Designing a nanobody against ribonuclease VapC

The target is ribonuclease VapC from Hyphomicrobiales: MRALFDVNALIALFTPDHPRADQTHQWLQQHEESGWATFPLTENGFVRVTSQPSFPQFRPIRDAVSMLDNAIKAGHHAFWPDNISITDAGLFDHAKLHGHRQITDAYLLALAVRNGGRLVTFDKRMTIESVRDAKQDHLIILG

The starting nanobody, numbered sequentially along its chain: DVQLQASGGGSVQAGGSLRLSCVASQNITKFAYIGWYRQVPGSQRERVALIGTIVIDYAGSVEGRFTISRDNAKNSIYLQMNNLKPEDSAVYYCRALLDTPYWGQGTQVTVSS

Computed backbone of the complex, before any changes:
Amino acid sequence: MRALFDVNALIALFTPDHPRADQTHQWLQQHEESGWATFPLTENGFVRVTSQPSFPQFRPIRDAVSMLDNAIKAGHHAFWPDNISITDAGLFDHAKLHGHRQITDAYLLALAVRNGGRLVTFDKRMTIESVRDAKQDHLIILG
Amino acid sequence: DVQLQASGGGSVQAGGSLRLSCVASQNITKFAYIGWYRQVPGSQRERVALIGTIVIDYAGSVEGRFTISRDNAKNSIYLQMNNLKPEDSAVYYCRALLDTPYWGQGTQVTVSS
């Protein structure tokens, strides 16, 4: 199953001295045949965060874009359109969304399930119960 | 233990080209990153280019002029350095990252104006 990294996991993957870089790379290496994915929010989020002057390994916007583009062109990448809605009761069990901070994570998991892929995150509190048809192997928690 | 052997340094006039090579004693696909750092006397080592499973990272000062590549079958990485400038003069080090960083011996690059 193709891997969608959330923004934090994507940053760790692209930041050589990040505390979780080794862990994330080792996981990707073991699953590289399945490929990886981005969609508009993870791409935009990566560029926005790494181009902030306060980010420890700050990059100008041009360099952040080039870095992401180089990885996309290196292969095994898919771009997923942002084509689902949090309001869709066929995709989400809204009664199982217990906190406002879960919304983005649930959306990412649903997008991954819809595309036959999996979400990779560091968030140990993330669960599958709010996303219909999600199974445990759709959610990879690193760390 | 990982051993890294760098080669290809030398002297060149500004505008010229050099190609650095680094051979690892182990399968380079095991490393999160492998690539090049450089150092001028009195300064810290600075990142030049790194390559990972999907990541290719360049310092802004070399992007467009330098190209990192790898050959997994030869456990080797390469740095093609084009349009060299005097400020590119440094000792270039091969570095591999797994659980801990491994460093190779330096190779001197000297660019005369």

All structures here are computed, and every effect on binding is judged from those models rather than measured.

The binder's Asp57, in CDR2, forms a salt bridge with the target's Arg59 and lies against Met67. What does D57T do?

Prediction: A large gain, and this candidate becomes the baseline. Thr57 rests on the target's Phe14 and Pro16, and the nanobody shifts, with its Tyr33 leaving Leu13 and Pro16 for Asp22. An uncharged side chain probably suits this nonpolar patch, though the new pose may contribute as much.

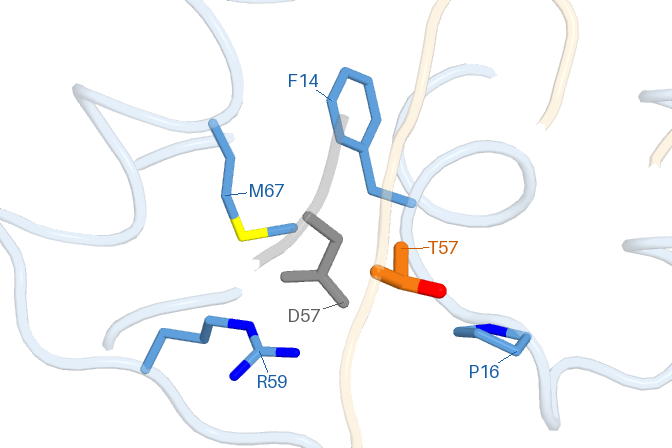
D57T near the target's Phe14, Pro16, Arg59 and Met67, with the old side chain gray, the new one orange and target residues blue. Only one of the repeated predictions is pictured each time, with dashes for its possible hydrogen bonds; the text goes by what most predictions agree on, which may be fewer bonds.

Nearby, the binder's Ile54 nestles against the target's Leu28, Trp36 and Ala71. How does its isomer fare in I54L?

Prediction: Binding diminishes. Leucine keeps Leu28 and Trp36 but loses Ala71, suggesting that this hydrophobic site is sensitive to where a side chain branches.

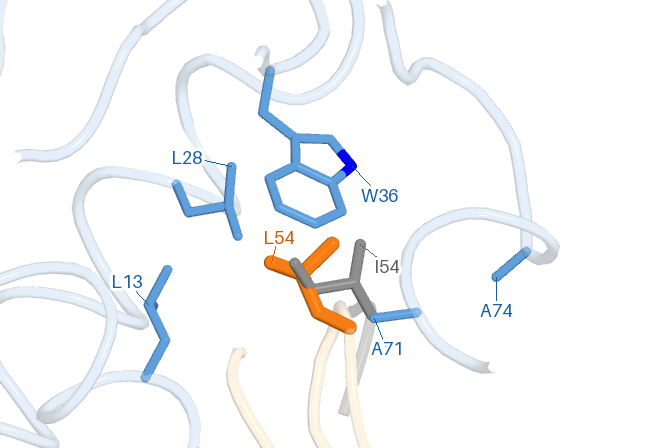
I54L among the target's Leu13, Leu28, Trp36, Ala71 and Ala74.

Thr53, also in CDR2, touches the target's Leu28 and Glu32. What happens when T53V swaps its hydroxyl for a methyl?

Prediction: Essentially no change, so threonine stays. Valine keeps both contacts and adds Gln29. The hydroxyl appears dispensable.

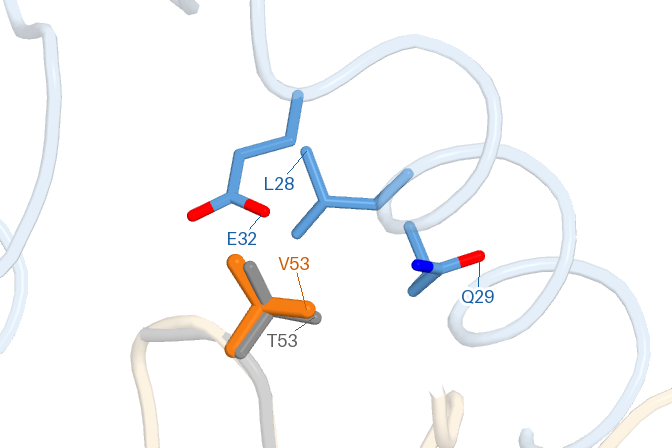
T53V beside the target's Leu28, Gln29 and Glu32.

In CDR3, Leu97 sits against the target's Asp22 and Gln26. What comes of an aromatic ring here, with L97Y?

Prediction: A loss. Tyrosine touches the same pair, but the binder's Asp99 loses its backbone hydrogen bond to Gln26. The ring may unsettle the loop.

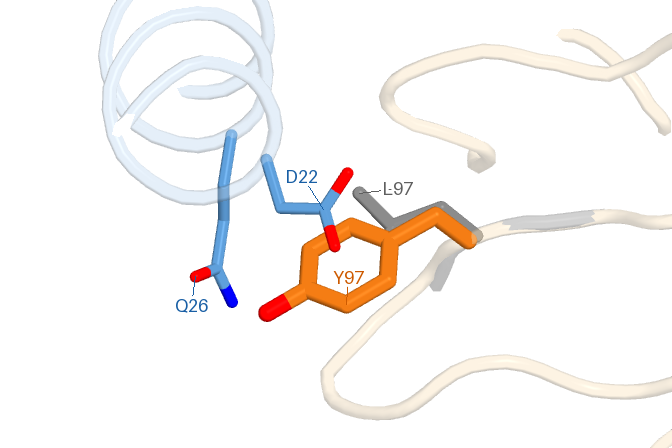
L97Y with the target's Asp22 and Gln26.

How does L97M, which offers a flexible, unbranched chain to the same two residues, compare with the baseline?

Prediction: It diminishes binding too. Methionine touches only Asp22, and the Asp99 bond again disappears. Leucine's shape seems to help position CDR3 against Gln26.

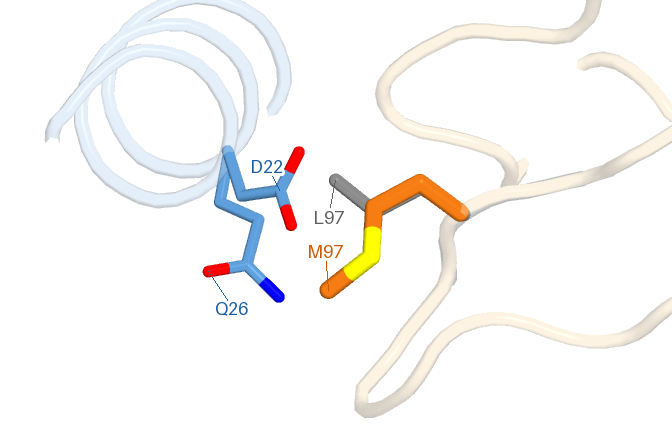
L97M with the target's Asp22 and Gln26.

Gly52, in CDR2, has no lasting contact with the target. What follows from adding a methyl group with G52A?

Prediction: Binding gets a boost, and Ala52 joins the baseline. The methyl meets the target's His25, plausibly filling a small gap. Alanine may also stiffen the loop.

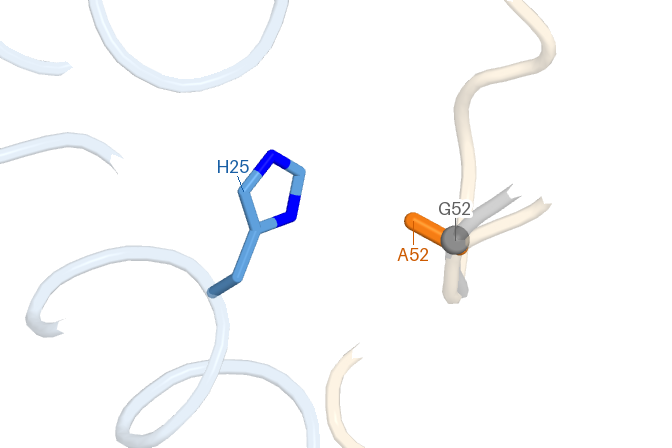
G52A next to the target's His25.

Leu98, in CDR3, makes a backbone hydrogen bond to the target's Gln26. What is the effect of the polar substitution L98N?

Prediction: A loss, although the bond survives. The contacts do not explain this result.

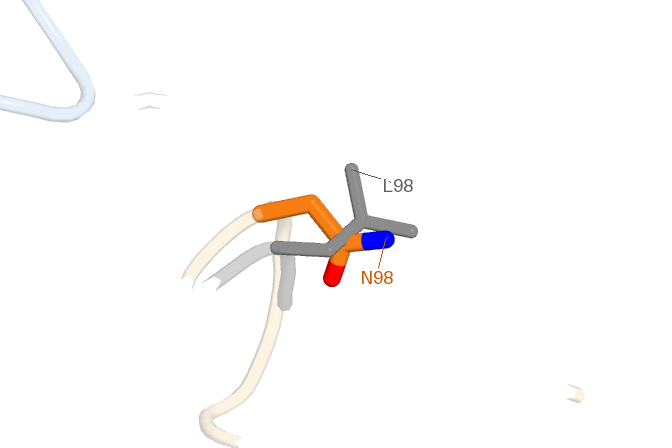
L98N, with no target residue close enough to show.

Back in CDR2, Thr53 still touches the target's Leu28 and Glu32. What does a much bigger side chain do in T53Y?

Prediction: Binding diminishes sharply. Tyrosine keeps both contacts, reaches Gly75 and hydrogen-bonds to the target's backbone at Glu32 and His76. Accommodating the ring perhaps costs more than these additions repay.

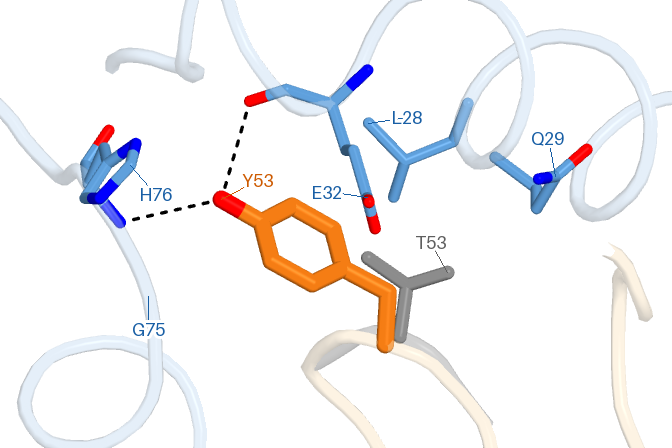
T53Y amid the target's Leu28, Gln29, Glu32, Gly75 and His76.

With Ala52 in place, the binder's Ile54 still contacts Leu28, Trp36 and Ala71. How does I54L fare in this setting?

Prediction: This time the loss is large. The Ala71 contact vanishes again, and a new hydrogen bond from the binder's Thr53 to Gln29 does not compensate. The repeat supports a preference for isoleucine's shape.

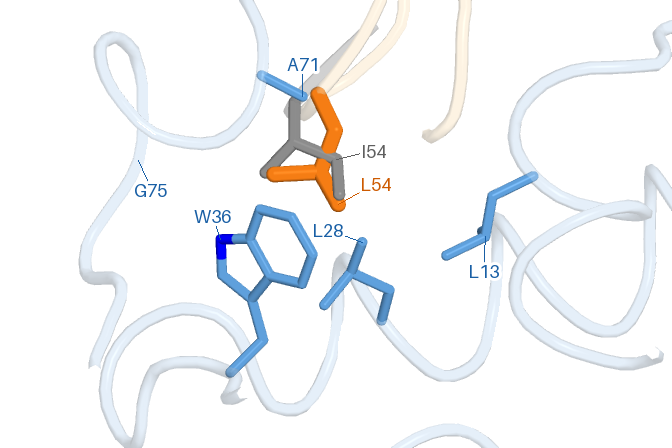
I54L among the target's Leu13, Leu28, Trp36, Ala71 and Gly75.

Phe31, in CDR1, only grazes the target's Gln29. What happens when F31V makes it smaller?

Prediction: The substitution diminishes binding. Valine brushes Gln29 just as lightly, so the contacts offer no explanation. The ring might support the nanobody's own loop structure.

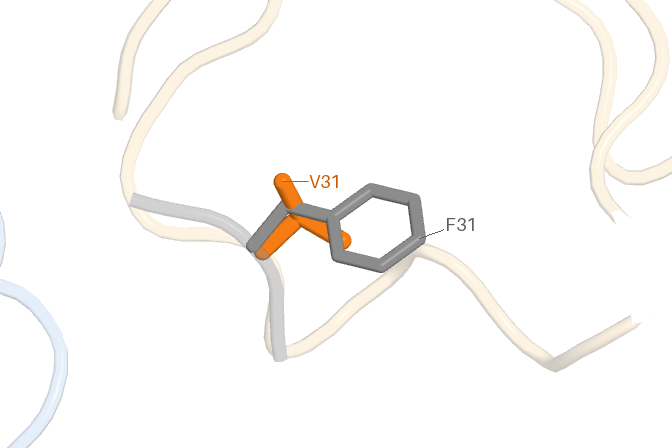
F31V, with no target residue near enough to appear.

Leu50, in CDR2, leans on the target's Pro16. What does shortening it with L50V do?

Prediction: A loss. Valine makes no consistent target contact, probably because it cannot reach the proline ring. The binder's Glu63 also comes near the target's similarly charged Asp63.

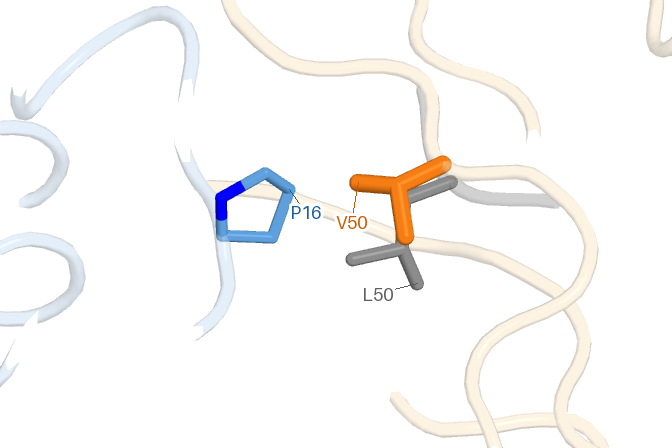
L50V and the target's Pro16.

Tyr33, in CDR1, lies against the target's Asp22 and hydrogen-bonds to it. How does a compact amide compare in Y33N?

Prediction: A gain, making this candidate the baseline. Asparagine hydrogen-bonds to both Asp22 and His25, while the binder's Ile54 picks up Ala74. A short group that can donate and accept hydrogen bonds seems well matched to this polar stretch of helix.

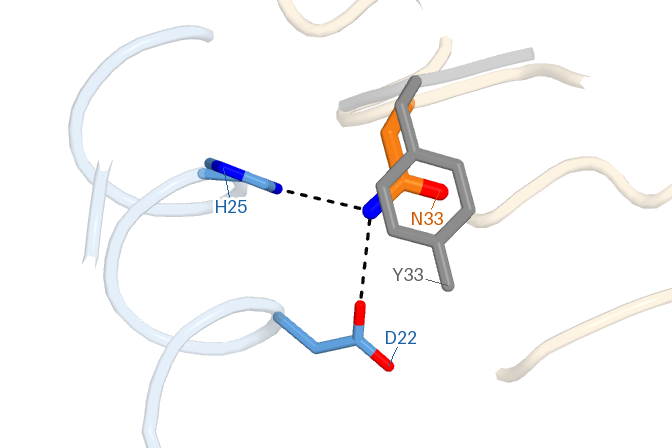
Y33N facing the target's Asp22 and His25.

The binder's Leu50 still rests on Pro16. What results from enlarging it with L50F?

Prediction: Binding holds about level, and leucine stays. Phenylalanine touches both Pro16 and His25, but the binder's Thr57 loses Pro16 and its Ile54 loses Ala74. These changes may cancel out.

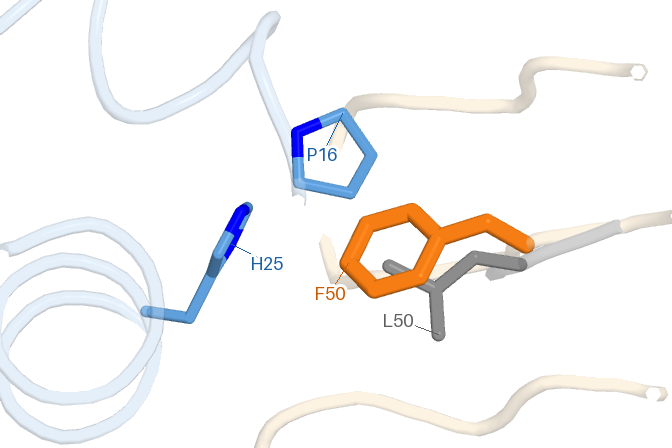
L50F with the target's Pro16 and His25.

In the current baseline, the binder's Thr57 touches only Pro16. What does T57W, with its broad indole ring, do?

Prediction: It boosts binding, and Trp57 enters the baseline. Tryptophan keeps Pro16 and extends to the target's Gln57, though the binder's Ile54 slips off Ala74. Covering more of these target loops is a likely benefit.

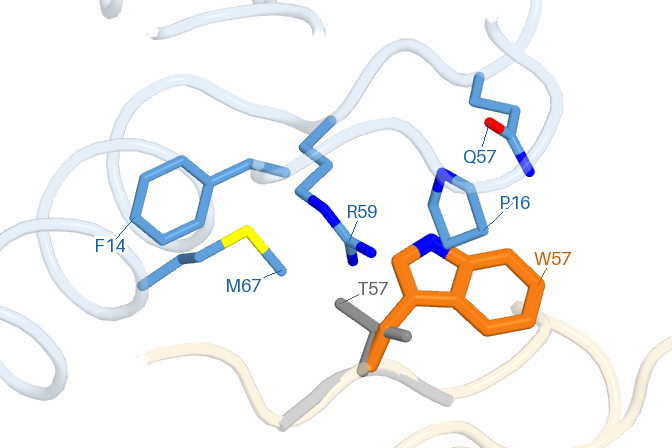
T57W near the target's Phe14, Pro16, Gln57, Arg59 and Met67.

What happens when L50P replaces the binder's Leu50, still against Pro16, with a proline of its own?

Prediction: A large loss. The Pro16 contact remains and the binder's Arg47 gains one with Asp17, but its Thr53 leaves Leu28. Proline restricts the backbone and cannot donate a hydrogen bond, so it may distort the strand leading into the CDR2 loop.

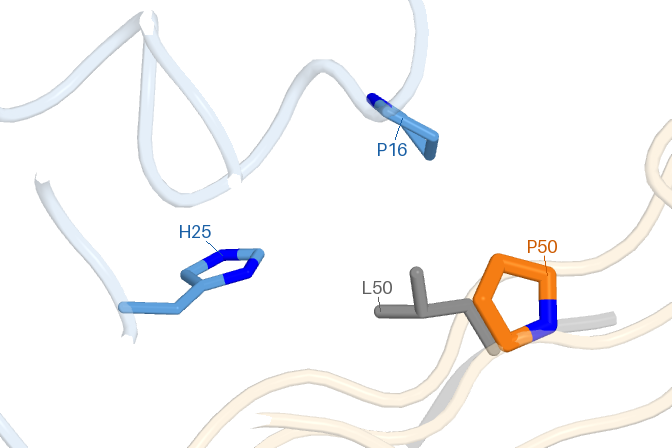
L50P with the target's Pro16 and His25.

The binder's Thr53 lies against Leu28 and Glu32. How does a negative charge fare here, with T53E?

Prediction: No appreciable change, and threonine is kept. Glutamate retains both contacts, and the binder's Ile54 gains Phe14, possibly offsetting repulsion from the target's Glu32. Alongside valine and tyrosine, this suggests that the position tolerates varied chemistry more readily than a bulky ring.

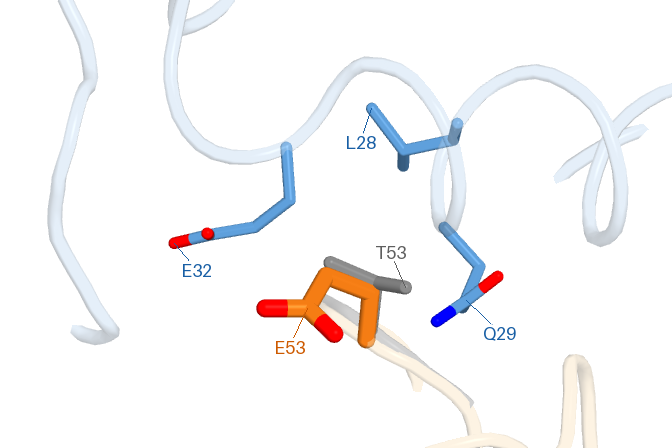
T53E beside the target's Leu28, Gln29 and Glu32.

The best design overall carries Y33N, G52A and D57W, the last reached by way of threonine. It shows a large predicted gain over the start, with a confidently modelled interface.

Its sequence is: DVQLQASGGGSVQAGGSLRLSCVASQNITKFANIGWYRQVPGSQRERVALIATIVIWYAGSVEGRFTISRDNAKNSIYLQMNNLKPEDSAVYYCRALLDTPYWGQGTQVTVSS

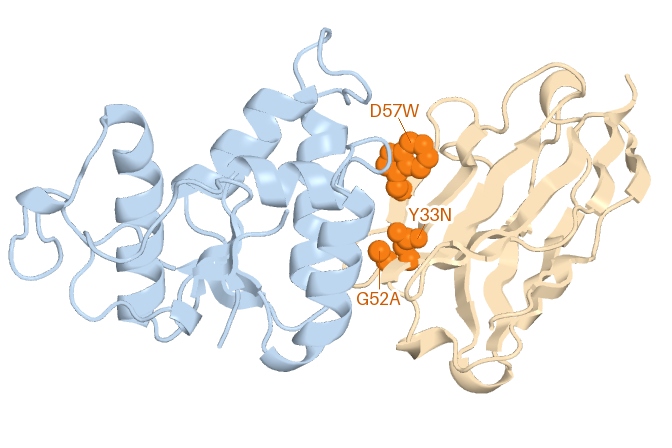
The final complex, with the target pale blue, the binder pale orange and side chains that differ from the start as orange spheres.

On this target, the predictions favor close hydrophobic packing from CDR2. That means isoleucine at binder position 54 against Leu28, Trp36 and Ala71, alanine at 52 against His25, and an uncharged residue at 57, with tryptophan the best tried, over Pro16 and Gln57. Position 50 suits leucine or phenylalanine on Pro16, while 53 accepts threonine, valine or glutamate.

The target's helix from Asp22 to Gln29 calls for polar partners. The models favor asparagine at binder position 33, bonding to Asp22 and His25, and leucine at 97, where it appears to preserve a CDR3 backbone bond to Gln26. The final model also has salt bridges from the binder's Arg47, Glu63 and Arg95 to the target's Asp17, Arg59 and Asp22, respectively, though no substitution tests them.

The predictions argue against leucine at 54, tyrosine at 53, valine or proline at 50, and tyrosine or methionine at 97. They also favor keeping the binder's Phe31 and Leu98, even though those side chains make little contact with the target.